# Shaping a nanobody to the loops of LAMTOR5

The surface this nanobody covers on Ragulator complex protein LAMTOR5 is mostly loop, bordered by the end of a helix and short stretches of strand near the target's C-terminus.

Target sequence: MEATLEQHLEDTMKNPSIVGVLCTDSQGLNLGCRGTLSDEHAGVISVLAQQAAKLTSDPTDIPVVCLESDNGNIMIQKHDGITVAVHKMA

Starting nanobody: QVQLVESGGGSVQAGGSLRLSCAASGYTDSINVIAWFRQAPGKGDERVAVINTRNGNTNYADSVKGRFTISQDNAKNTVYLQMNSLKPEDTALYYCASETEDDDGYDTINWGQGTQVTVSS

A model of the two together, with the target as the first chain:
Amino acid sequence: MEATLEQHLEDTMKNPSIVGVLCTDSQGLNLGCRGTLSDEHAGVISVLAQQAAKLTSDPTDIPVVCLESDNGNIMIQKHDGITVAVHKMA
Amino acid sequence: QVQLVESGGGSVQAGGSLRLSCAASGYTDSINVIAWFRQAPGKGDERVAVINTRNGNTNYADSVKGRFTISQDNAKNTVYLQMNSLKPEDTALYYCASETEDDDGYDTINWGQGTQVTVSS
């Protein structure tokens, strides 16, 4: 979760339309964020990913949560105990 | 192919102003988004400002909000970054990037070479 995660956040933010990124652990701890997503979003994002996983019958089939609004979308997915959220401007 | 050429960089004393230009050429009709990034010594890249060139929506990094303004001139296929109240911390290589939508629906990112901004105290 150290230098490699920070590099991933930096690489993600190099996409010109991505305005925010956040990574959390399974307990909602903010592991790193950039831009429009901050500490205050970590818990909600983690909960959204965890609740969304309950919609599939296969616990290894992890869904992508996409929240679309007039200000863009936030895409959330859990991988290996890490939840990643990306905010793309509209 | 979209090409981006930055200009307007230079040296200025703290408190001063500069206006950067990002001129786009090539298949500019497919450009959705243009952003300004900067890379300061010892720091990773930071996206400073972004504009959706189709609807005019903008977003700014907190570090520059209120001091920098991104704007566009569609007739010239050019995006500007007006930089006011400059601080030594704003010293960086400033470069622009575009996101374009390909015929296949995939997004393509094109990068400029950058223009240096140096703010002395």
């Amino acid at each position: 979760m150290e230098a490699t995660l920070e590099q991933h956040l930096e690489d993600t933010m190099k996409n010109p339309s991505i305005v925010g990124v956040l990574c959390t652990d399974s307990q909602g701890l903010n592991l790193g964020c950039r831009g429009t997503l901050s500490d205050e979003h970590a818990g909600v994002i983690s909960v959204l990913a965890q609740q969304a996983a309950k919609l599939t019958s296969d616990p290894t089939d992890i869904p992508v949560v996409c929240l679309e609004s007039d200000n863009g979308n936030i895409m959330i997915q859990k991988h290996d105990g890490i939840t990643v959220a990306v905010h793309k401007m509209a | 192919q979209v090409q981006l050429v930055e200009s307007g960089g230079g040296s200025v004393q703290a408190g001063g102003s500069l206006r950067l230009s990002c001129a786009a050429s090539g298949y500019t009709d497919s450009i959705n988004v243009i952003a300004w990034f900067r890379q300061a010594p010892g720091k990773g890249d930071e996206r400073v400002a972004v504009i959706n060139t189709r609807n005019g929506n903008t977003n700014y990094a907190d570090s520059v909000k209120g001091r920098f303004t991104i704007s566009q001139d569609n007739a010239k296929n050019t995006v500007y970054l007006q930089m006011n109240s400059l601080k030594p911390e704003d010293t960086a290589l400033y470069y622009c990037a575009s996101e374009t939508e390909d015929d296949d629906g995939y997004d393509t990112i094109n990068w400029g070479q950058g223009t240096q901004v140096t703010v002395s105290s």

All structures and binding effects here are computed, not measured. Numbering runs sequentially along each chain rather than by an antibody scheme. Substitutions are always in the binder, and each mutant is compared with the parent, the best design so far.

## 1. V50L and E99P

Q: Is the V50L/E99P mutant an improvement over the parent?

A: No, it's a predicted step backward. Neither the starting design nor this mutant, altered in the binding loops CDR2 and CDR3, docks convincingly, so contacts can't say why.

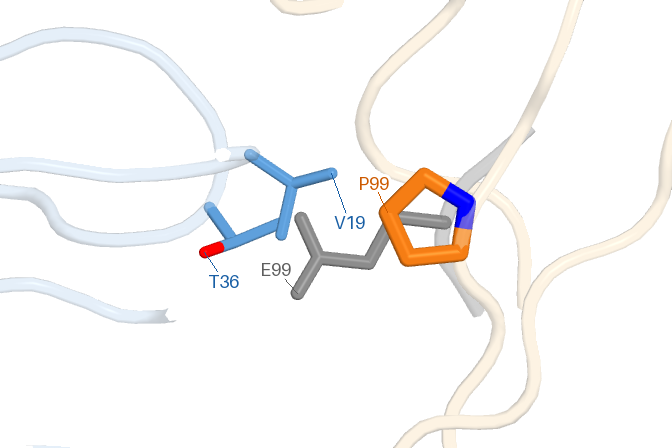
E99P near target Val19 and Thr36, with the parent overlaid on the mutant's pose (old side chain gray, new orange, target blue). Only one of the repeated predictions is pictured each time, with dashes for its possible hydrogen bonds; the text counts only contacts that most of the models share.

## 2. T100D and I109L

Q: What happens to binding with T100D and I109L?

A: Predicted binding gets weaker. CDR3 gains a negative charge and a differently branched hydrophobic side chain, but there is no reliable pose to interpret.

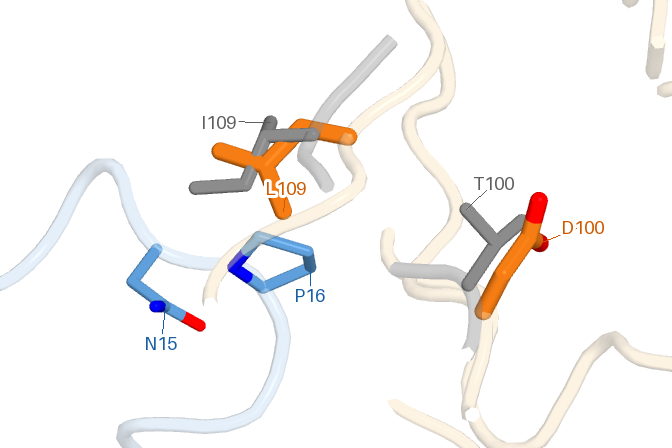
T100D and I109L with target Asn15 and Pro16.

## 3. A97M and E99A

Q: Are A97M and E99A together enhancing, neutral or detrimental?

A: Detrimental to computed affinity. CDR3 gains bulk and loses an acid; with the binder's placement still uncertain, the cause is unclear.

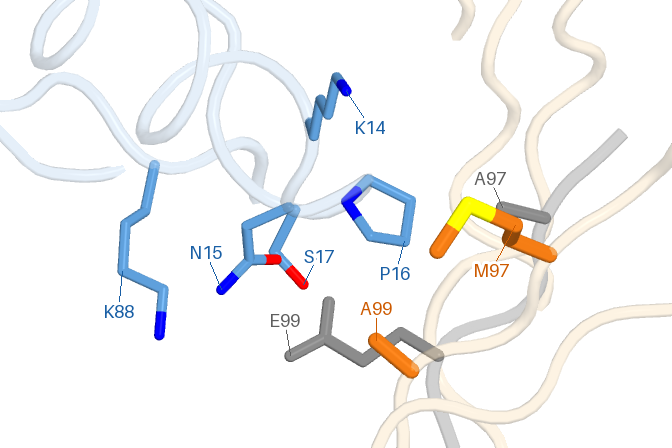
A97M and E99A with target Pro16, Ser17 and Lys88.

## 4. I109V

Q: Could I109V give the binder a tighter hold?

A: No, the modelled hold stays similar. Trimming one carbon from this CDR3 side chain leaves the docking unresolved, and the starting design remains the parent.

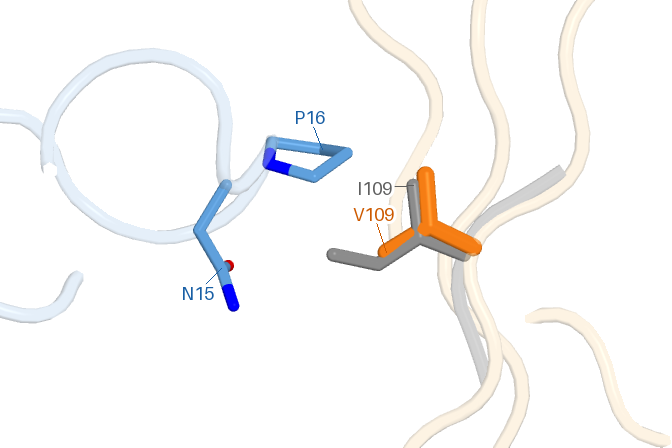
I109V beside target Asn15 and Pro16.

## 5. V50N

Q: How does V50N change binding?

A: It boosts predicted binding. A credible pose emerges, with Asn50 in CDR2 hydrogen-bonding to the backbone of target Pro16 and resting against target Met89. Valine's side chain cannot make that bond, so the amide plausibly anchors the binder. V50N is carried forward.

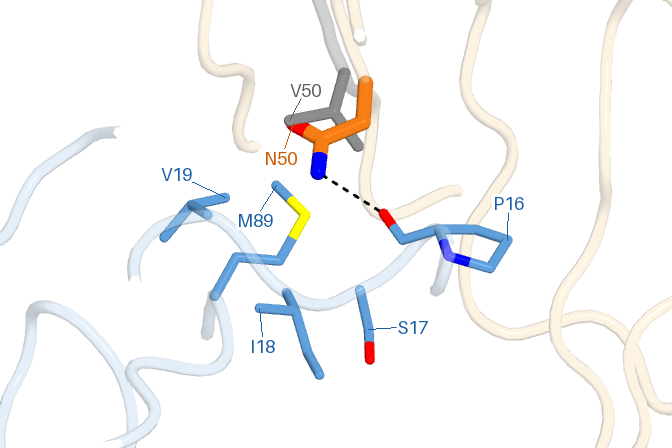
V50N among target Pro16, Val19 and Met89.

## 6. N59V and D107S

Q: What should we expect N59V and D107S to do to binding?

A: Strengthen it greatly, by prediction. In CDR2, Asn59 touches target Val19, whereas Val59 also reaches target Met89, a good hydrophobic match. In CDR3, Ser107 gives up Asp107's salt bridge to target Lys88 and finds no lasting partner. Binder Glu99 loses its bridge to that lysine too.

Better packing may outweigh those losses, but neither substitution is tested alone. Both join the parent.

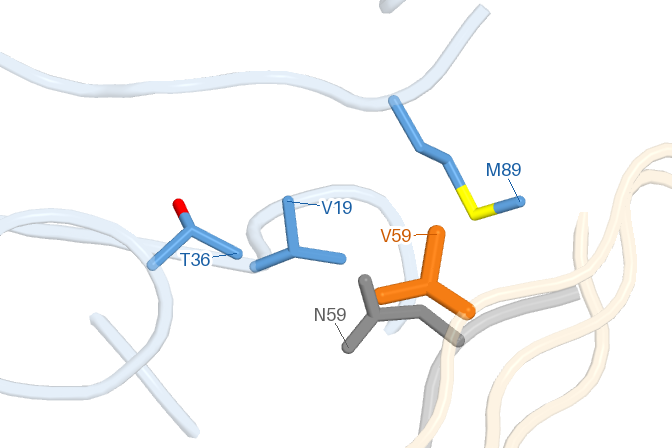
N59V near target Val19, Thr36 and Met89.

## 7. A35D and S98H

Q: Does the A35D/S98H mutant improve on the parent?

A: No, it's a large predicted step backward. Ala35 in CDR1 sits against target Pro16, which Ser98 in CDR3 just grazes. The mutant no longer docks reliably, perhaps because a charge or extra bulk fits poorly beside that nonpolar ring.

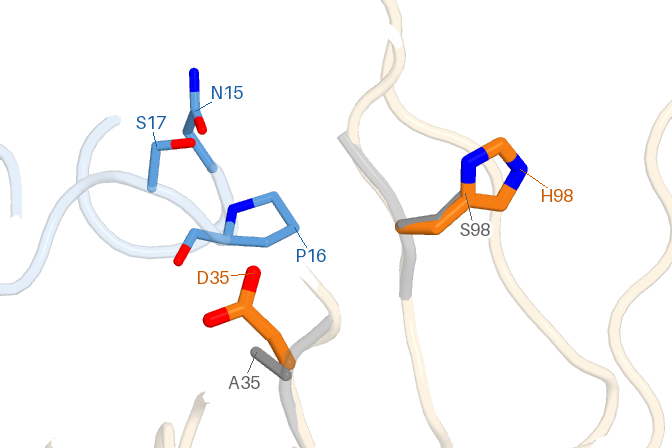
A35D and S98H overlaid on the parent's pose, near target Asn15, Pro16 and Ser17.

## 8. G105S

Q: What happens if we go with G105S?

A: Nothing really; predicted binding is roughly unchanged. Neither glycine nor serine at this CDR3 position keeps in touch with the target. The parent stands.

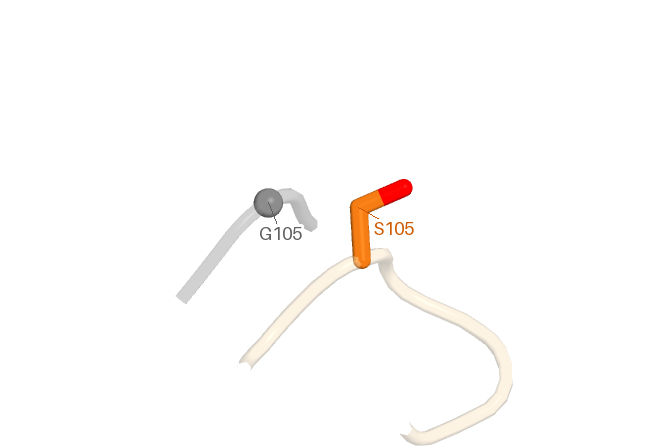
G105S, with no target residue near enough to draw.

## 9. N50Y and I109L

Q: Is N50Y with I109L enhancing, neutral or detrimental?

A: Strongly detrimental to computed affinity. In the parent, Asn50 bonds to target Pro16 and nestles against target Val19 and Met89, while Ile109 covers target Asn15 and Pro16. The mutant has no dependable pose. Tyrosine may be too large here, though leucine could share the blame.

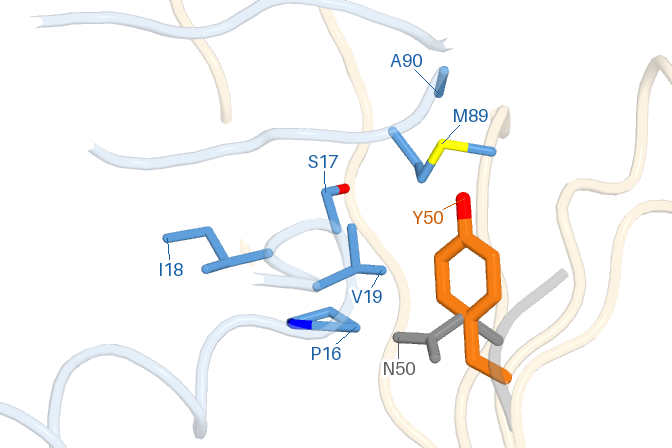
N50Y among target Pro16, Val19 and Met89.

## 10. I51T and I109L

Q: Could I51T and I109L tighten the hold?

A: No, the modelled hold is looser. CDR2 position 51 only brushes target Met89 either way. Leu109 keeps Ile109's contact with target Asn15 but loses target Pro16, a possible cause that can't be separated from I51T.

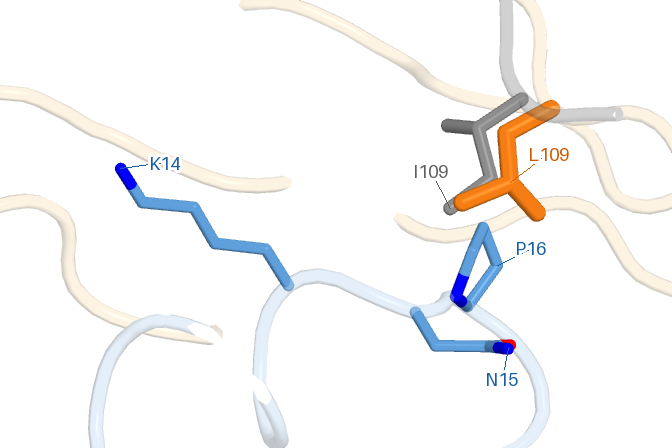
I109L beside target Lys14, Asn15 and Pro16.

## 11. N32I and V33Y

Q: Briefly, how do N32I and V33Y change binding?

A: They boost it, the prediction says. In CDR1, Tyr33 retains Val33's packing against target Pro16, Ser17 and Met89 and extends it to target Lys88. Binder Glu99 also gains a hydrogen bond to the backbone of target Ser17.

Position 32 makes no stable contact before or after, so the aromatic ring's reach is the likelier explanation, though unproven. Both substitutions are carried forward.

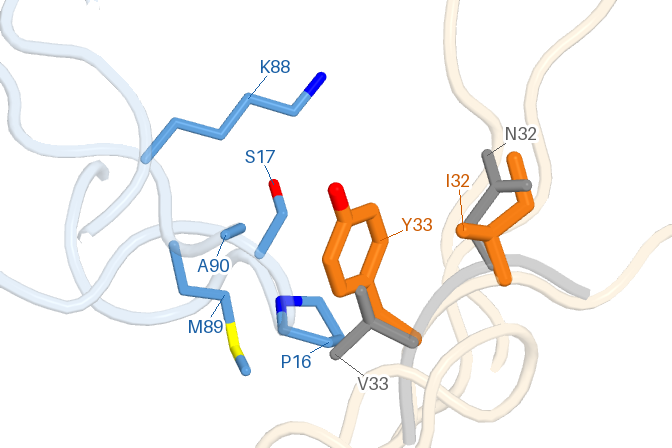
N32I and V33Y with target Pro16, Ser17, Lys88 and Met89.

## 12. V59N and Y106K

Q: What would you expect from V59N and Y106K, if anything?

A: Probably nothing; computed binding is similar. Asn59 keeps target Val19 but drops Val59's contact with target Met89, and CDR3 position 106 stays unengaged. New contacts may compensate: binder Tyr33 bonds to the backbone of target Met89, binder Asp45's backbone bonds to target Glu10, and binder Arg47 meets target Met13. Neither substitution is kept.

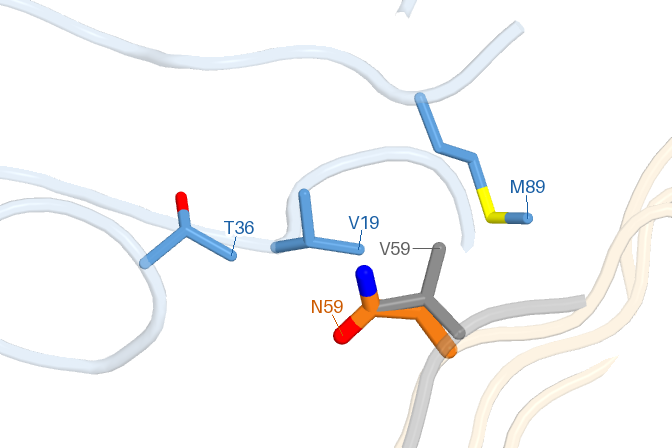
V59N near target Val19, Thr36 and Met89.

## 13. Y106K

Q: Is Y106K alone an improvement over the parent?

A: No, it's predicted to be on par. Neither the ring nor the charged chain holds a target contact, which probably explains the indifference. Tyrosine stays.

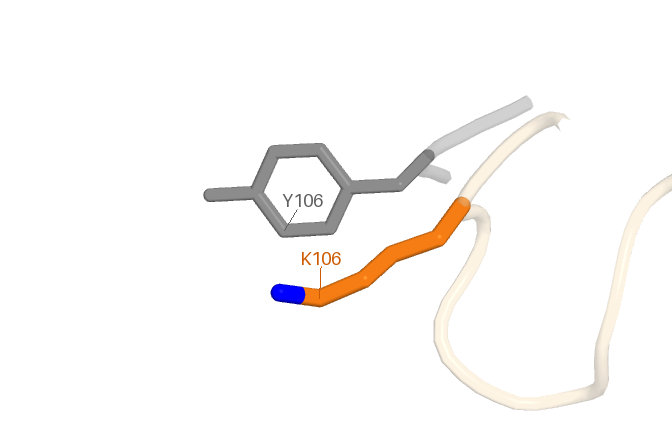
Y106K, with no target residue within drawing range.

## 14. N50V

Q: What happens to binding with N50V?

A: Predicted binding gets much weaker. Valine still touches target Met89 but loses Asn50's hydrogen bond to target Pro16 and its packing against target Val19. Binder Tyr33 also slips off that proline, while gaining a bond to the backbone of target Met89. This lone reversion isolates Asn50's importance.

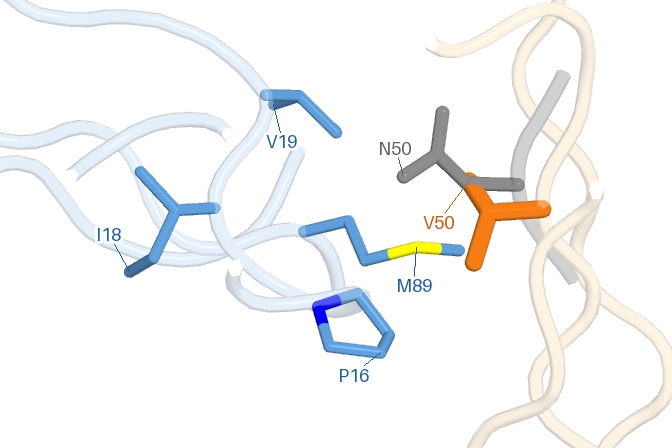
N50V among target Pro16, Val19 and Met89.

## 15. N50P and N52V

Q: How would you classify N50P with N52V: enhancing, neutral or detrimental?

A: Severely detrimental to modelled affinity. The parent's Asn50 and Asn52, both in CDR2, bond to the backbone of target Pro16 and Ala90 respectively. Neither new side chain can hydrogen-bond, which may be why the docking becomes uncertain.

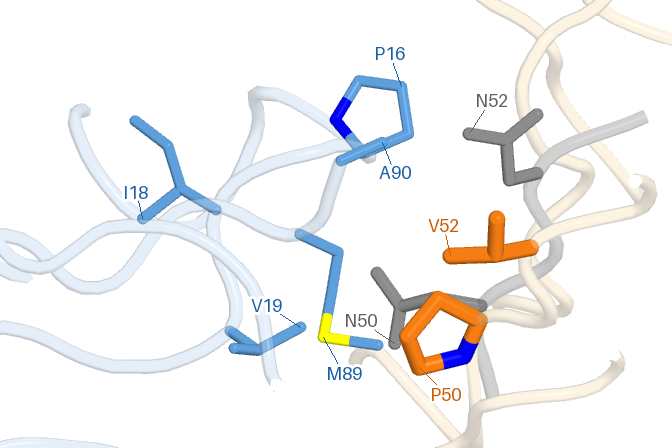
N50P and N52V with target Pro16, Met89 and Ala90.

## 16. I34T and N50D

Q: Could I34T and N50D give a tighter hold?

A: No, a far looser one is predicted. CDR1 position 34 only skims target Pro16 either way. Asp50 keeps target Met89 but loses target Val19 and the bond to target Pro16. Proline's backbone can only accept a hydrogen bond, and charged aspartate, unlike asparagine, cannot donate one, a likely reason.

Binder Tyr33 gains a bond to target Met89's backbone and binder Arg47 reaches target Met13, without rescuing the mutant.

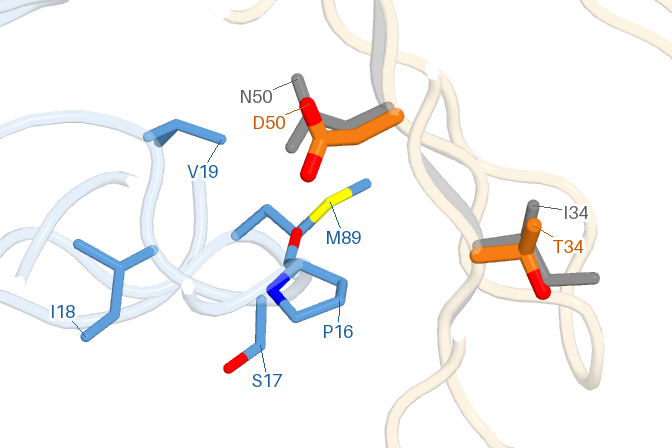
I34T and N50D with target Pro16, Val19 and Met89.

## 17. N52T and A97V

Q: In short, how do N52T and A97V change binding?

A: They sharply erode predicted binding. The parent's Asn52 bonds to and leans on target Ala90, while its Ala97 hardly reaches target Pro16. The mutant lacks a trustworthy pose; threonine may be too short, valine may crowd CDR3's base, or both.

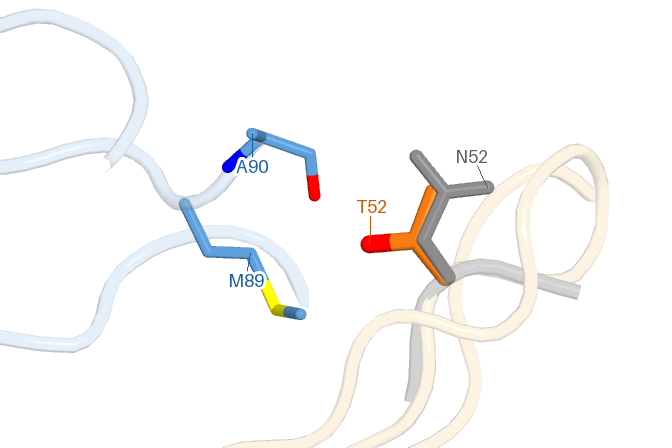
N52T overlaid on the parent's pose, beside target Met89 and Ala90.

## 18. N50Q and I51V

Q: What would you expect N50Q and I51V to do to binding?

A: Weaken it greatly, by prediction. The parent's Asn50 bonds to target Pro16, its Ile51 scarcely meets target Met89, and the mutant cannot be placed confidently. Glutamine keeps the amide, but its extra carbon may misplace it. I51V could also contribute.

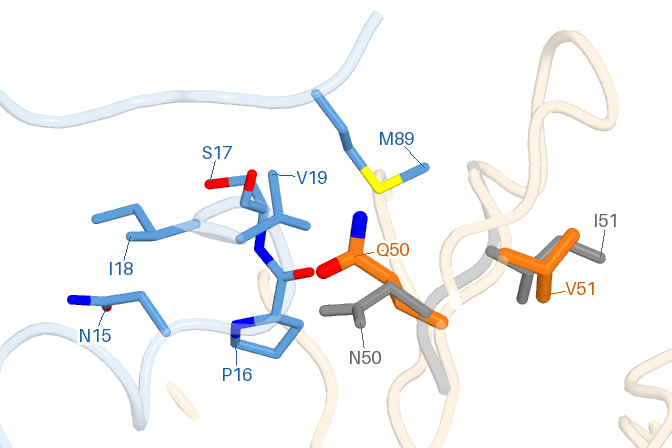
N50Q and I51V overlaid on the parent's pose, near target Pro16, Val19 and Met89.

## What LAMTOR5 wants from a binder

The best design is mutant 11, carrying N32I, V33Y, V50N, N59V and D107S. It has a confidently modelled interface and is predicted to bind far better than the start.

Final sequence: QVQLVESGGGSVQAGGSLRLSCAASGYTDSIIYIAWFRQAPGKGDERVANINTRNGNTVYADSVKGRFTISQDNAKNTVYLQMNSLKPEDTALYYCASETEDDDGYSTINWGQGTQVTVSS

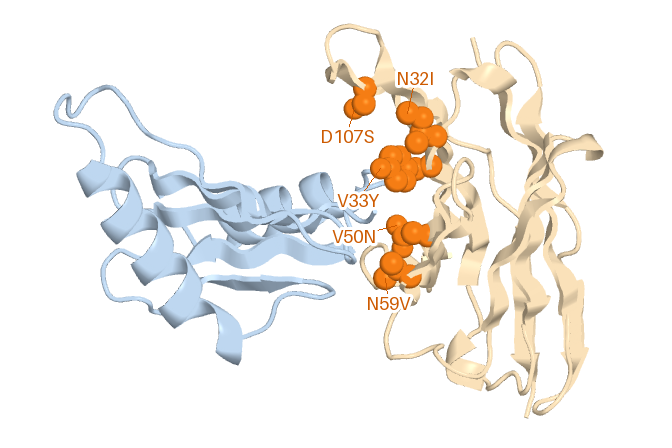
The final complex, target pale blue and binder pale orange, with side chains that differ from the start as orange spheres.

The predictions favor short, neutral amides that hydrogen-bond to the target's loop backbone. Binder Asn50, bonding to target Pro16, is the clearest case, while binder Asn52 and Asn57 engage target Ala90.

Around those bonds, they favor close packing. Target Pro16 is enclosed by the binder's aromatic Tyr33, small Ala35, branched Ile109 and Glu99, which also bonds to target Ser17. Binder Val59 covers target Val19 and Met89, although asparagine appears tolerated there. In the binder's framework, unvaried here, Phe37 and Trp111 lie against target Lys14, Asp45 forms a salt bridge with it, and Arg47 touches target Val19.

They disfavor replacing binder Asn50. On the evidence of paired substitutions only, they also disfavor replacing Asn52, putting leucine at 109, and adding bulk or charge at 35, 97 and 98. Salt bridges to target Lys88 appear dispensable, and the substitutions tried at binder positions 105 and 106 make little predicted difference.